# Tuning a minibinder against a Rhodococcus KTSC domain

The target, a KTSC domain-containing protein from Rhodococcus: MHLTPIRSRNVRAVGYHPGSRTLAVAFHSGGTYEYYDVAQVLFDELTNSVPRPWTRVGAAVKRHGCAPIRASLR

The starting binder, 93 residues long: DEEEDFELANKFIKELQKEAEKHGITIQGDINEDEDIEIELRAFVPYKDENGEYKIKELNLGPVIKISDIKDPKKARALRAAAIRRAMALKLQ

Modelled complex:
């Protein structure tokens, strides 16, 4: 999954896989988490260059179930 | 200033995450970007269910942490230890 940098002091980058409807979020503090059943529009809002992306849509994303992504599983 | 506060919050979370890994626990830190900087912590704790299947328990680790709470290094260390203890208690349930 490709991660796109965004302008947020909390979130470093985000990615989206439309087939699985999975949003990946990488935080500046560390760790990458995948959120399930996320609509494409939330990813579009995160990446549309409108200021404060996580402030605007982060609450909606966080209502989705999530889990950490562990690279060591591969 | 505000940039220093975000750096402090991120450092607090990074140090907590390193300690949590020693216990097999993953802790997510989310920094609220509104007027007041607040840190929300969630733990992801693996466990086996009654059927022996591996599951992950997700839990919010209590009230948000204000940036003023972690500007004191002694209080910051206590808050990290408390988060670890709470996550470990849930692992044992």
């Amino acid at each position: 999954m490709h991660l796109t940098p965004i302008r947020s002091r909390n979130v470093r980058a985000v990615g989206y896989h439309p087939g699985s409807r999975t949003l990946a979020v990488a935080f500046h503090s560390g760790g990458t988490y995948e959120y399930y059943d996320v609509a494409q529009v939330l990813f579009d809002e995160l990446t549309n260059s409108v200021p404060r992306p996580w402030t605007r849509v982060g609450a909606a994303v966080k209502r989705h179930g999530c889990a950490p992504i562990r690279a060591s599983l591969r | 200033d505000e940039e220093e506060d975000f750096e402090l919050a991120n450092k607090f979370i990074k140090e907590l995450q390193k300690e949590a890994e020693k216990h097999g626990i993953t802790i997510q830190g989310d920094i609220n970007e509104d007027e007041d900087i607040e840190i929300e912590l969630r733990a992801f704790v693996p466990y086996k269910d009654e059927n022996g299947e591996y599951k992950i328990k997700e839990l919010n680790l209590g009230p948000v942490i204000k940036i003023s709470d972690i500007k004191d290094p002694k209080k910051a260390r206590a808050l990290r230890a408390a988060a670890i203890r709470r996550a470990m208690a849930l692992k044992l349930q």

The binder's first helix lies against the target's R9 and S29, while its strands meet F27, Y33, W54 and K62. All structures and outcomes here come from computer prediction, not laboratory measurement. Swaps are always in the binder, and each mutant is compared with the current lead, initially the starting design.

## K to W at position 55

Binder K55, in the third strand, has no steady target contact. What does a large aromatic do here?

Result: Predicted affinity falls. W55 makes no steady contact either, and binder E33 loses a hydrogen bond to target S8, so the effect is probably indirect.

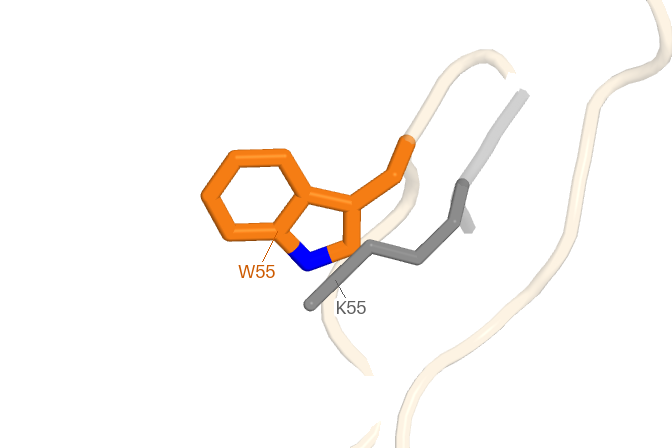
The position 55 swap, with no target residue near enough to draw; close-ups show old side chains gray, new ones orange and target residues blue. Each close-up shows one of several predicted models, with close polar atoms joined by dashes; the text goes by what most predictions agree on, which may be fewer bonds.

## Q to R at position 17

Q17, in the first helix, only grazes target S29, G30 and Y33. How does a longer, positive side chain fare?

Result: Predicted affinity rises, making this the current lead. R17 packs against target G30, probably because it can reach the surface that glycine leaves open.

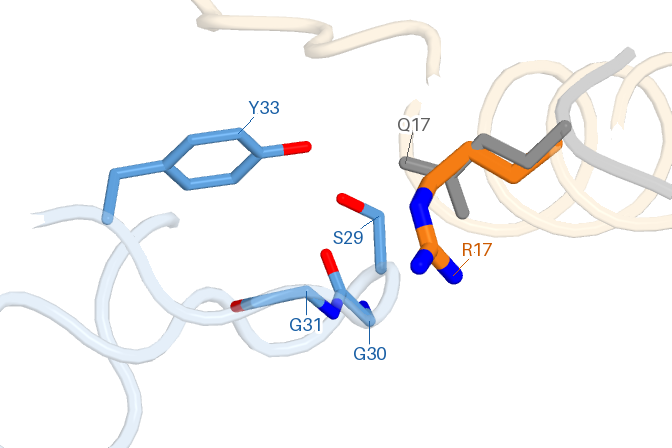
Q to R at position 17, with target S29, G30, G31 and Y33.

## R to Y at position 17, D to T at position 30

R17 rests on target G30. D30, in the first strand, hydrogen-bonds to target N10 and W54 and forms a salt bridge with K62. Can neutral residues replace both?

Result: The pair is predicted to be harmful. Y17 covers target G30 and G31, while T30 touches F27 and hydrogen-bonds to K62. Losing the salt bridge may matter, but neither swap is isolated.

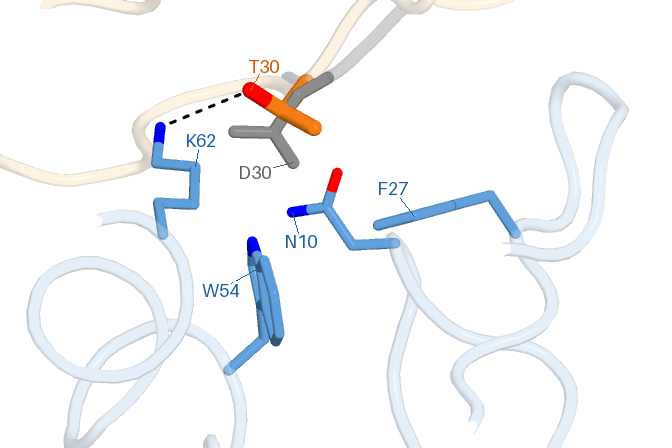
D to T at position 30, with target N10, F27, W54 and K62.

## N to H at position 10, R to Y at position 17

Binder N10 hydrogen-bonds to the backbone of target R9 and touches S29, while R17 meets G30. What if both become rings?

Result: Predicted affinity falls sharply. The model cannot place this mutant reliably, leaving the cause unclear.

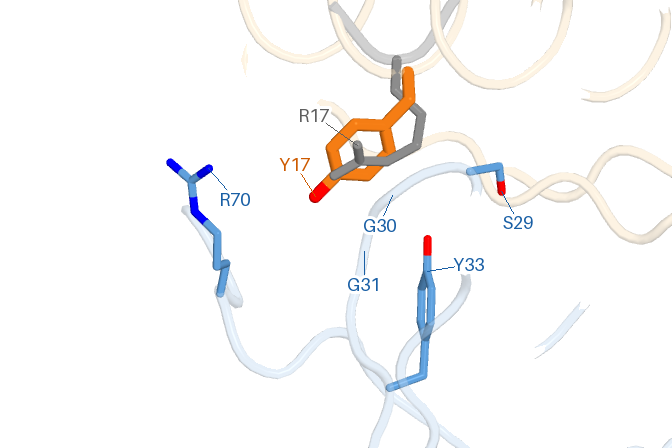
R to Y at position 17, with target S29, G30, G31, Y33 and R70.

## E to K at position 3, E to I at position 33

Binder E3 and E33 form salt bridges with target R9, and E33, in a loop, also hydrogen-bonds to T55. What follows when both acids go?

Result: Predicted affinity falls. K3 merely packs against R9, and I33 has no steady partner. The target's arginine likely prefers negative neighbors.

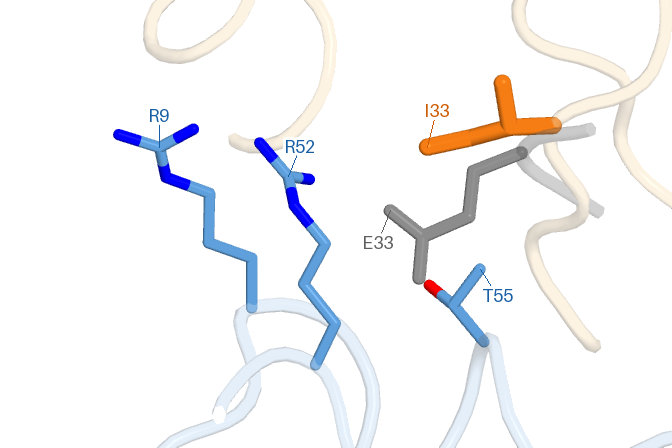
E to I at position 33, with target R9, R52 and T55.

## I to L at position 13, E to S at position 40

Helical I13 sits against target S29, and E40, in the second strand, pairs with K62. What do an isomer and a small polar residue change?

Result: The combination is predicted to be very harmful. L13 still meets S29, but S40 loses the salt bridge, and a backbone hydrogen bond from binder I27 to target Y33 disappears. Either swap could be responsible.

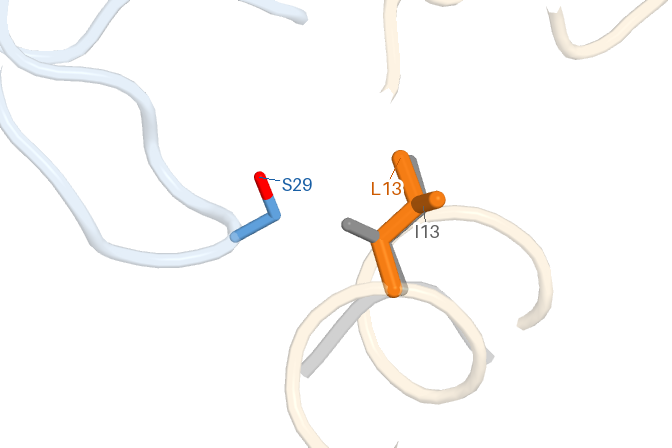
I to L at position 13, with target S29.

## R to T at position 17, Q to I at position 28

R17 touches target G30, while Q28 packs against target F27 and Y33 and hydrogen-bonds to Y35. Do branched side chains suit these spots?

Result: Predicted affinity falls steeply, and no trustworthy pose emerges. Threonine's shorter reach or isoleucine's nonpolar side chain may contribute.

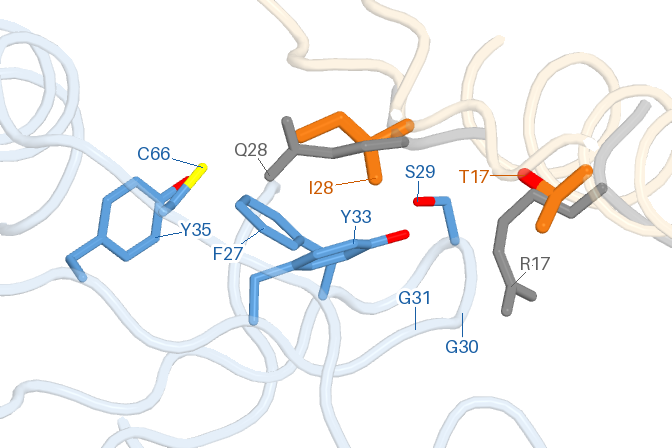
Q to I at position 28 and R to T at position 17, near target F27, S29, G30, Y33 and Y35.

## F to L at position 6

F6, in the first helix, packs against target R9. Does leucine serve the same purpose?

Result: This swap is predicted to be very harmful. L6 still touches R9, but binder E3 and N10 lose their polar links to it. A flat aromatic face may hold the arginine in position better.

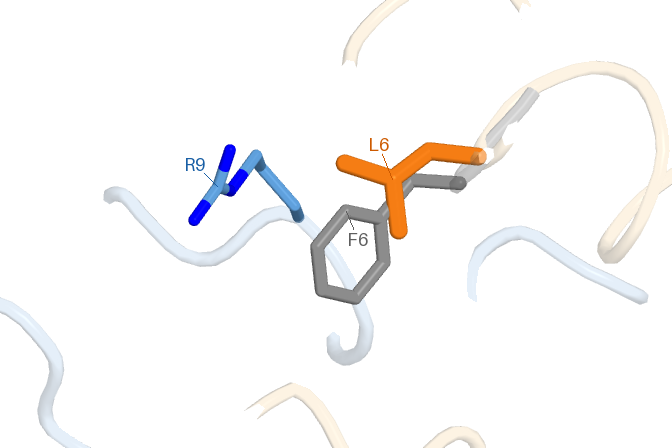
F to L at position 6, with target R9.

## T to E at position 26, K to W at position 55

T26, in the first strand, touches target P68 and L73, and binder K55 has no steady partner. How do these swaps fare together?

Result: Predicted affinity rises, and both enter the current lead. E26 keeps the old packing and adds packing and a hydrogen bond with target Y33, to which R17 now also bonds. W55 still lacks a partner. The Y33 bonds may explain the gain, though E26 is never tested alone.

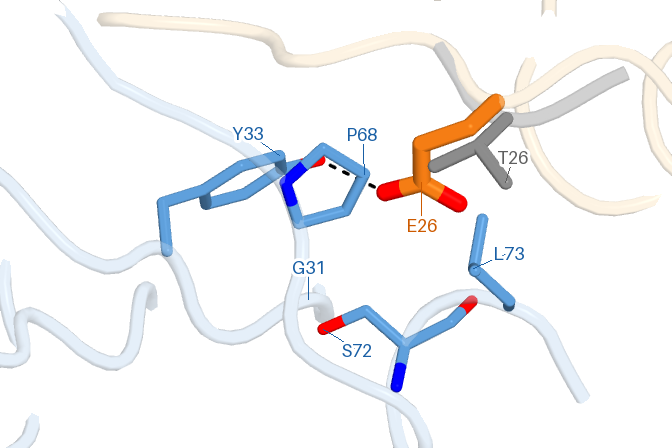
T to E at position 26, with target G31, Y33, P68, S72 and L73.

## I to L at position 13, R to V at position 17

I13 meets target S29, while R17 touches G30 and hydrogen-bonds to Y33. What do leucine and valine do here?

Result: A large fall in affinity is predicted, with no dependable pose. Valine cannot supply arginine's hydrogen bond, but L13 also appears in an earlier poor mutant, so both remain suspects.

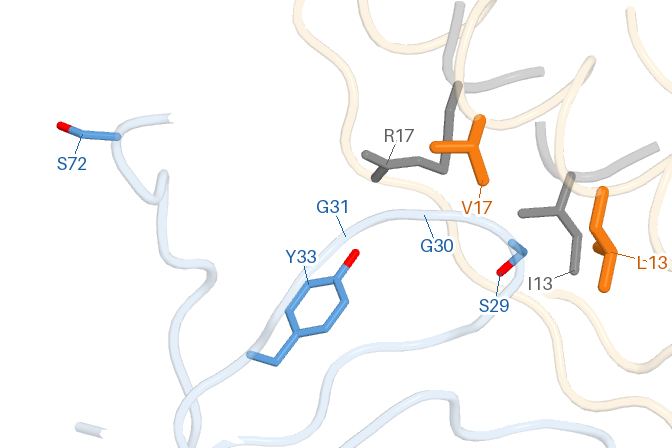
R to V at position 17 and I to L at position 13, near target S29, G30 and Y33.

## F to R at position 6

F6 still lies against target R9. What happens with arginine in its place?

Result: Predicted affinity falls heavily, and the binder's placement becomes uncertain. Losing the ring probably hurts, as with leucine, and like charges may add repulsion.

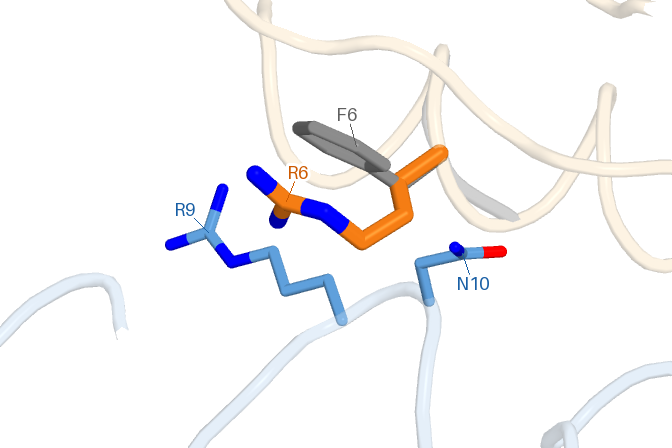
F to R at position 6, laid onto the earlier design's pose, with target R9 and N10.

## E to V at position 53, W to L at position 55

Neither binder E53 nor W55, both in the third strand, holds a steady target contact. Do aliphatic residues make a difference?

Result: The pair is predicted to be helpful and joins the current lead. Neither new residue contacts the target steadily. Elsewhere, R17 and Q28 gain hydrogen bonds to the backbone of target G30, and Q28 bonds to S29 instead of Y35, while some other bonds vanish. The contacts do not explain how these swaps act.

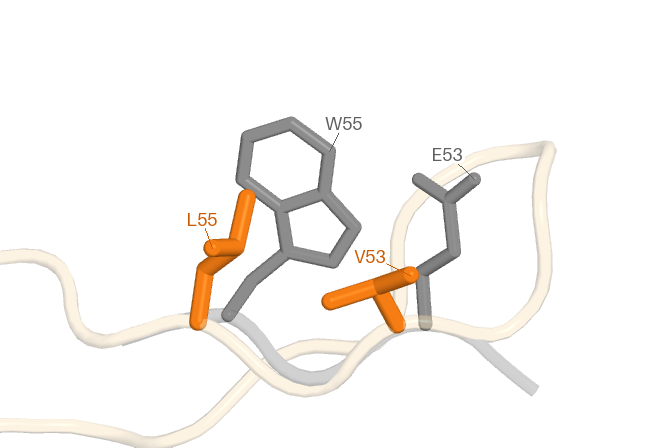
The swaps at positions 53 and 55, with the old binder laid onto the new pose and no target residue near enough to draw.

## D to E at position 30

D30 hydrogen-bonds to target W54 and pairs with K62. What does the same charge on a longer side chain do?

Result: Predicted affinity falls. E30 keeps both bonds and adds packing against target F27, W54 and K62, but binder R42 loses touch with K62. The extra length may crowd the site.

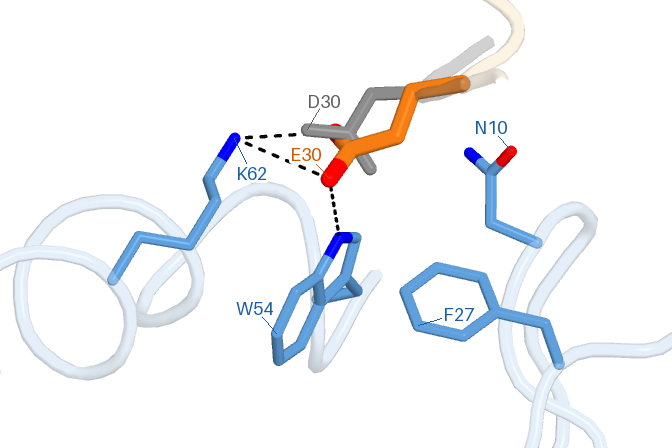
D to E at position 30, with target N10, F27, W54 and K62.

## E to Y at position 2

Binder E2 pairs with target R9 in the starting design but now has no steady contact. How does tyrosine fare?

Result: It is predicted to be very harmful. Y2 packs against R9, while binder N10 loses its bond to that residue's backbone and R17 its bond to target G30. The ring may shift the helix, or the lost negative charge may matter.

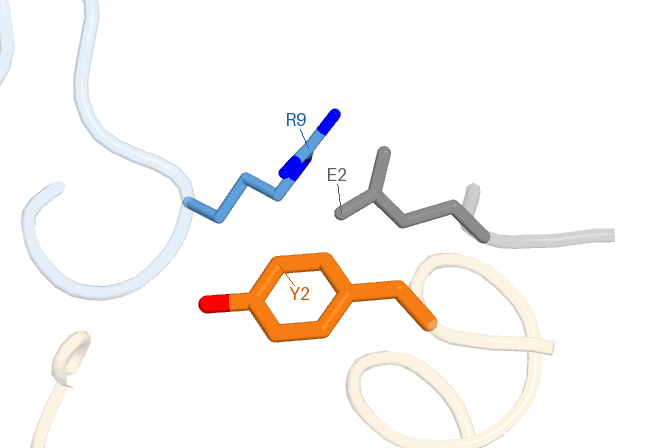
E to Y at position 2, with target R9.

## D to Y at position 30, R to E at position 42

D30 bonds to target W54 and K62, and binder R42 lies against K62 despite their like charges. Can the acid move to position 42, with tyrosine at 30?

Result: Predicted affinity falls. E42 forms a salt bridge with K62, while Y30 packs against target F27, W54 and K62 without aspartate's polar bonds. The new bridge apparently cannot compensate, though neither swap is tested alone.

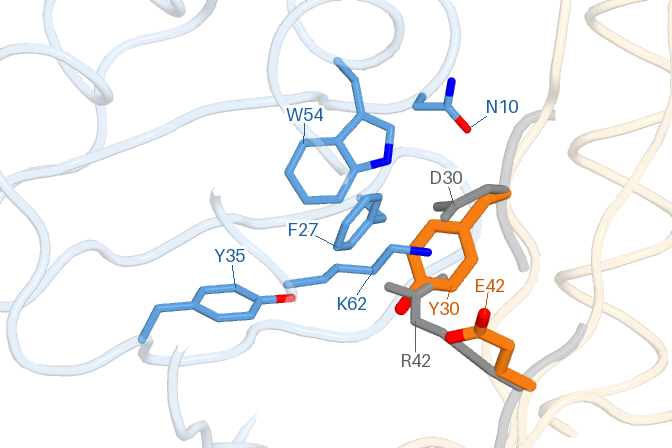
D to Y at position 30 and R to E at position 42, near target F27, W54 and K62.

## D to E at position 30, L to W at position 55

D30 links target W54 and K62, while binder L55 has no steady partner. What if both grow?

Result: Predicted affinity falls sharply. E30 makes the same contacts as before, and W55 makes no steady ones. Since E30 alone costs less, tryptophan probably adds an indirect penalty.

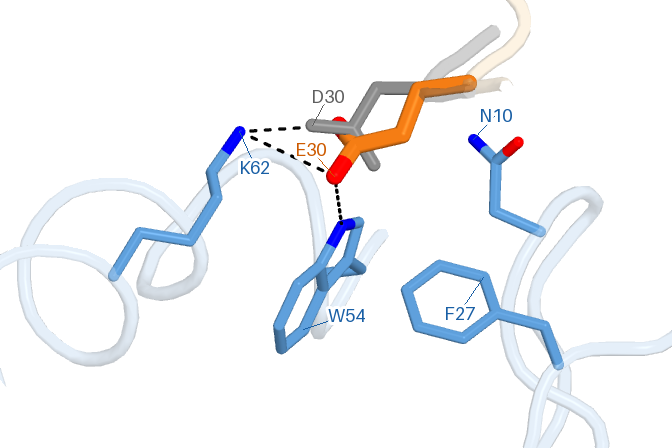
D to E at position 30, with target N10, F27, W54 and K62.

## What this target wants

The best design overall carries R17, E26, V53 and L55: DEEEDFELANKFIKELRKEAEKHGIEIQGDINEDEDIEIELRAFVPYKDENGVYLIKELNLGPVIKISDIKDPKKARALRAAAIRRAMALKLQ

Its predicted affinity is far above that of the starting binder, and its interface is modelled with confidence.

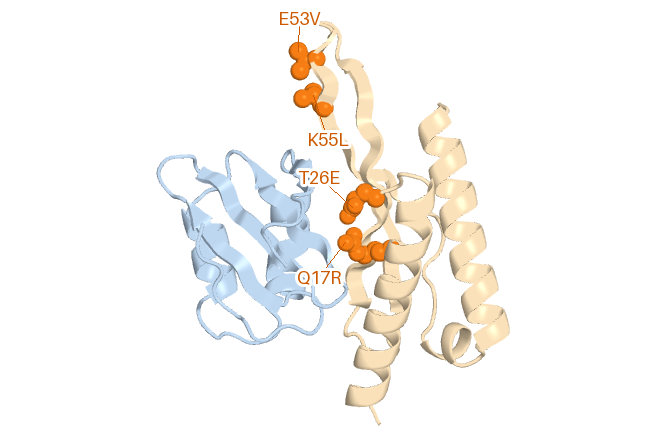
The final complex, with the target pale blue, the binder pale orange and side chains that differ from the start as orange spheres.

Around target R9, the predictions favor aromatic F6 with acidic neighbors at binder positions 2, 3 and 33. Along target S29, G30 and Y33, they favor long, hydrogen-bonding side chains, namely R17, E26 and Q28, with binder N10 and I13 retained nearby. At target W54 and K62, they favor the short acid D30. Support for several of these choices comes only from paired swaps. Away from the interface, binder V53 and L55 are favored together, for unclear reasons.

The predictions argue against leucine or arginine at position 6, tyrosine at 2, a longer acid at 30 and, in most settings, tryptophan at 55. Extra packing alone is a poor guide, since several mutants gain it while predicted affinity falls.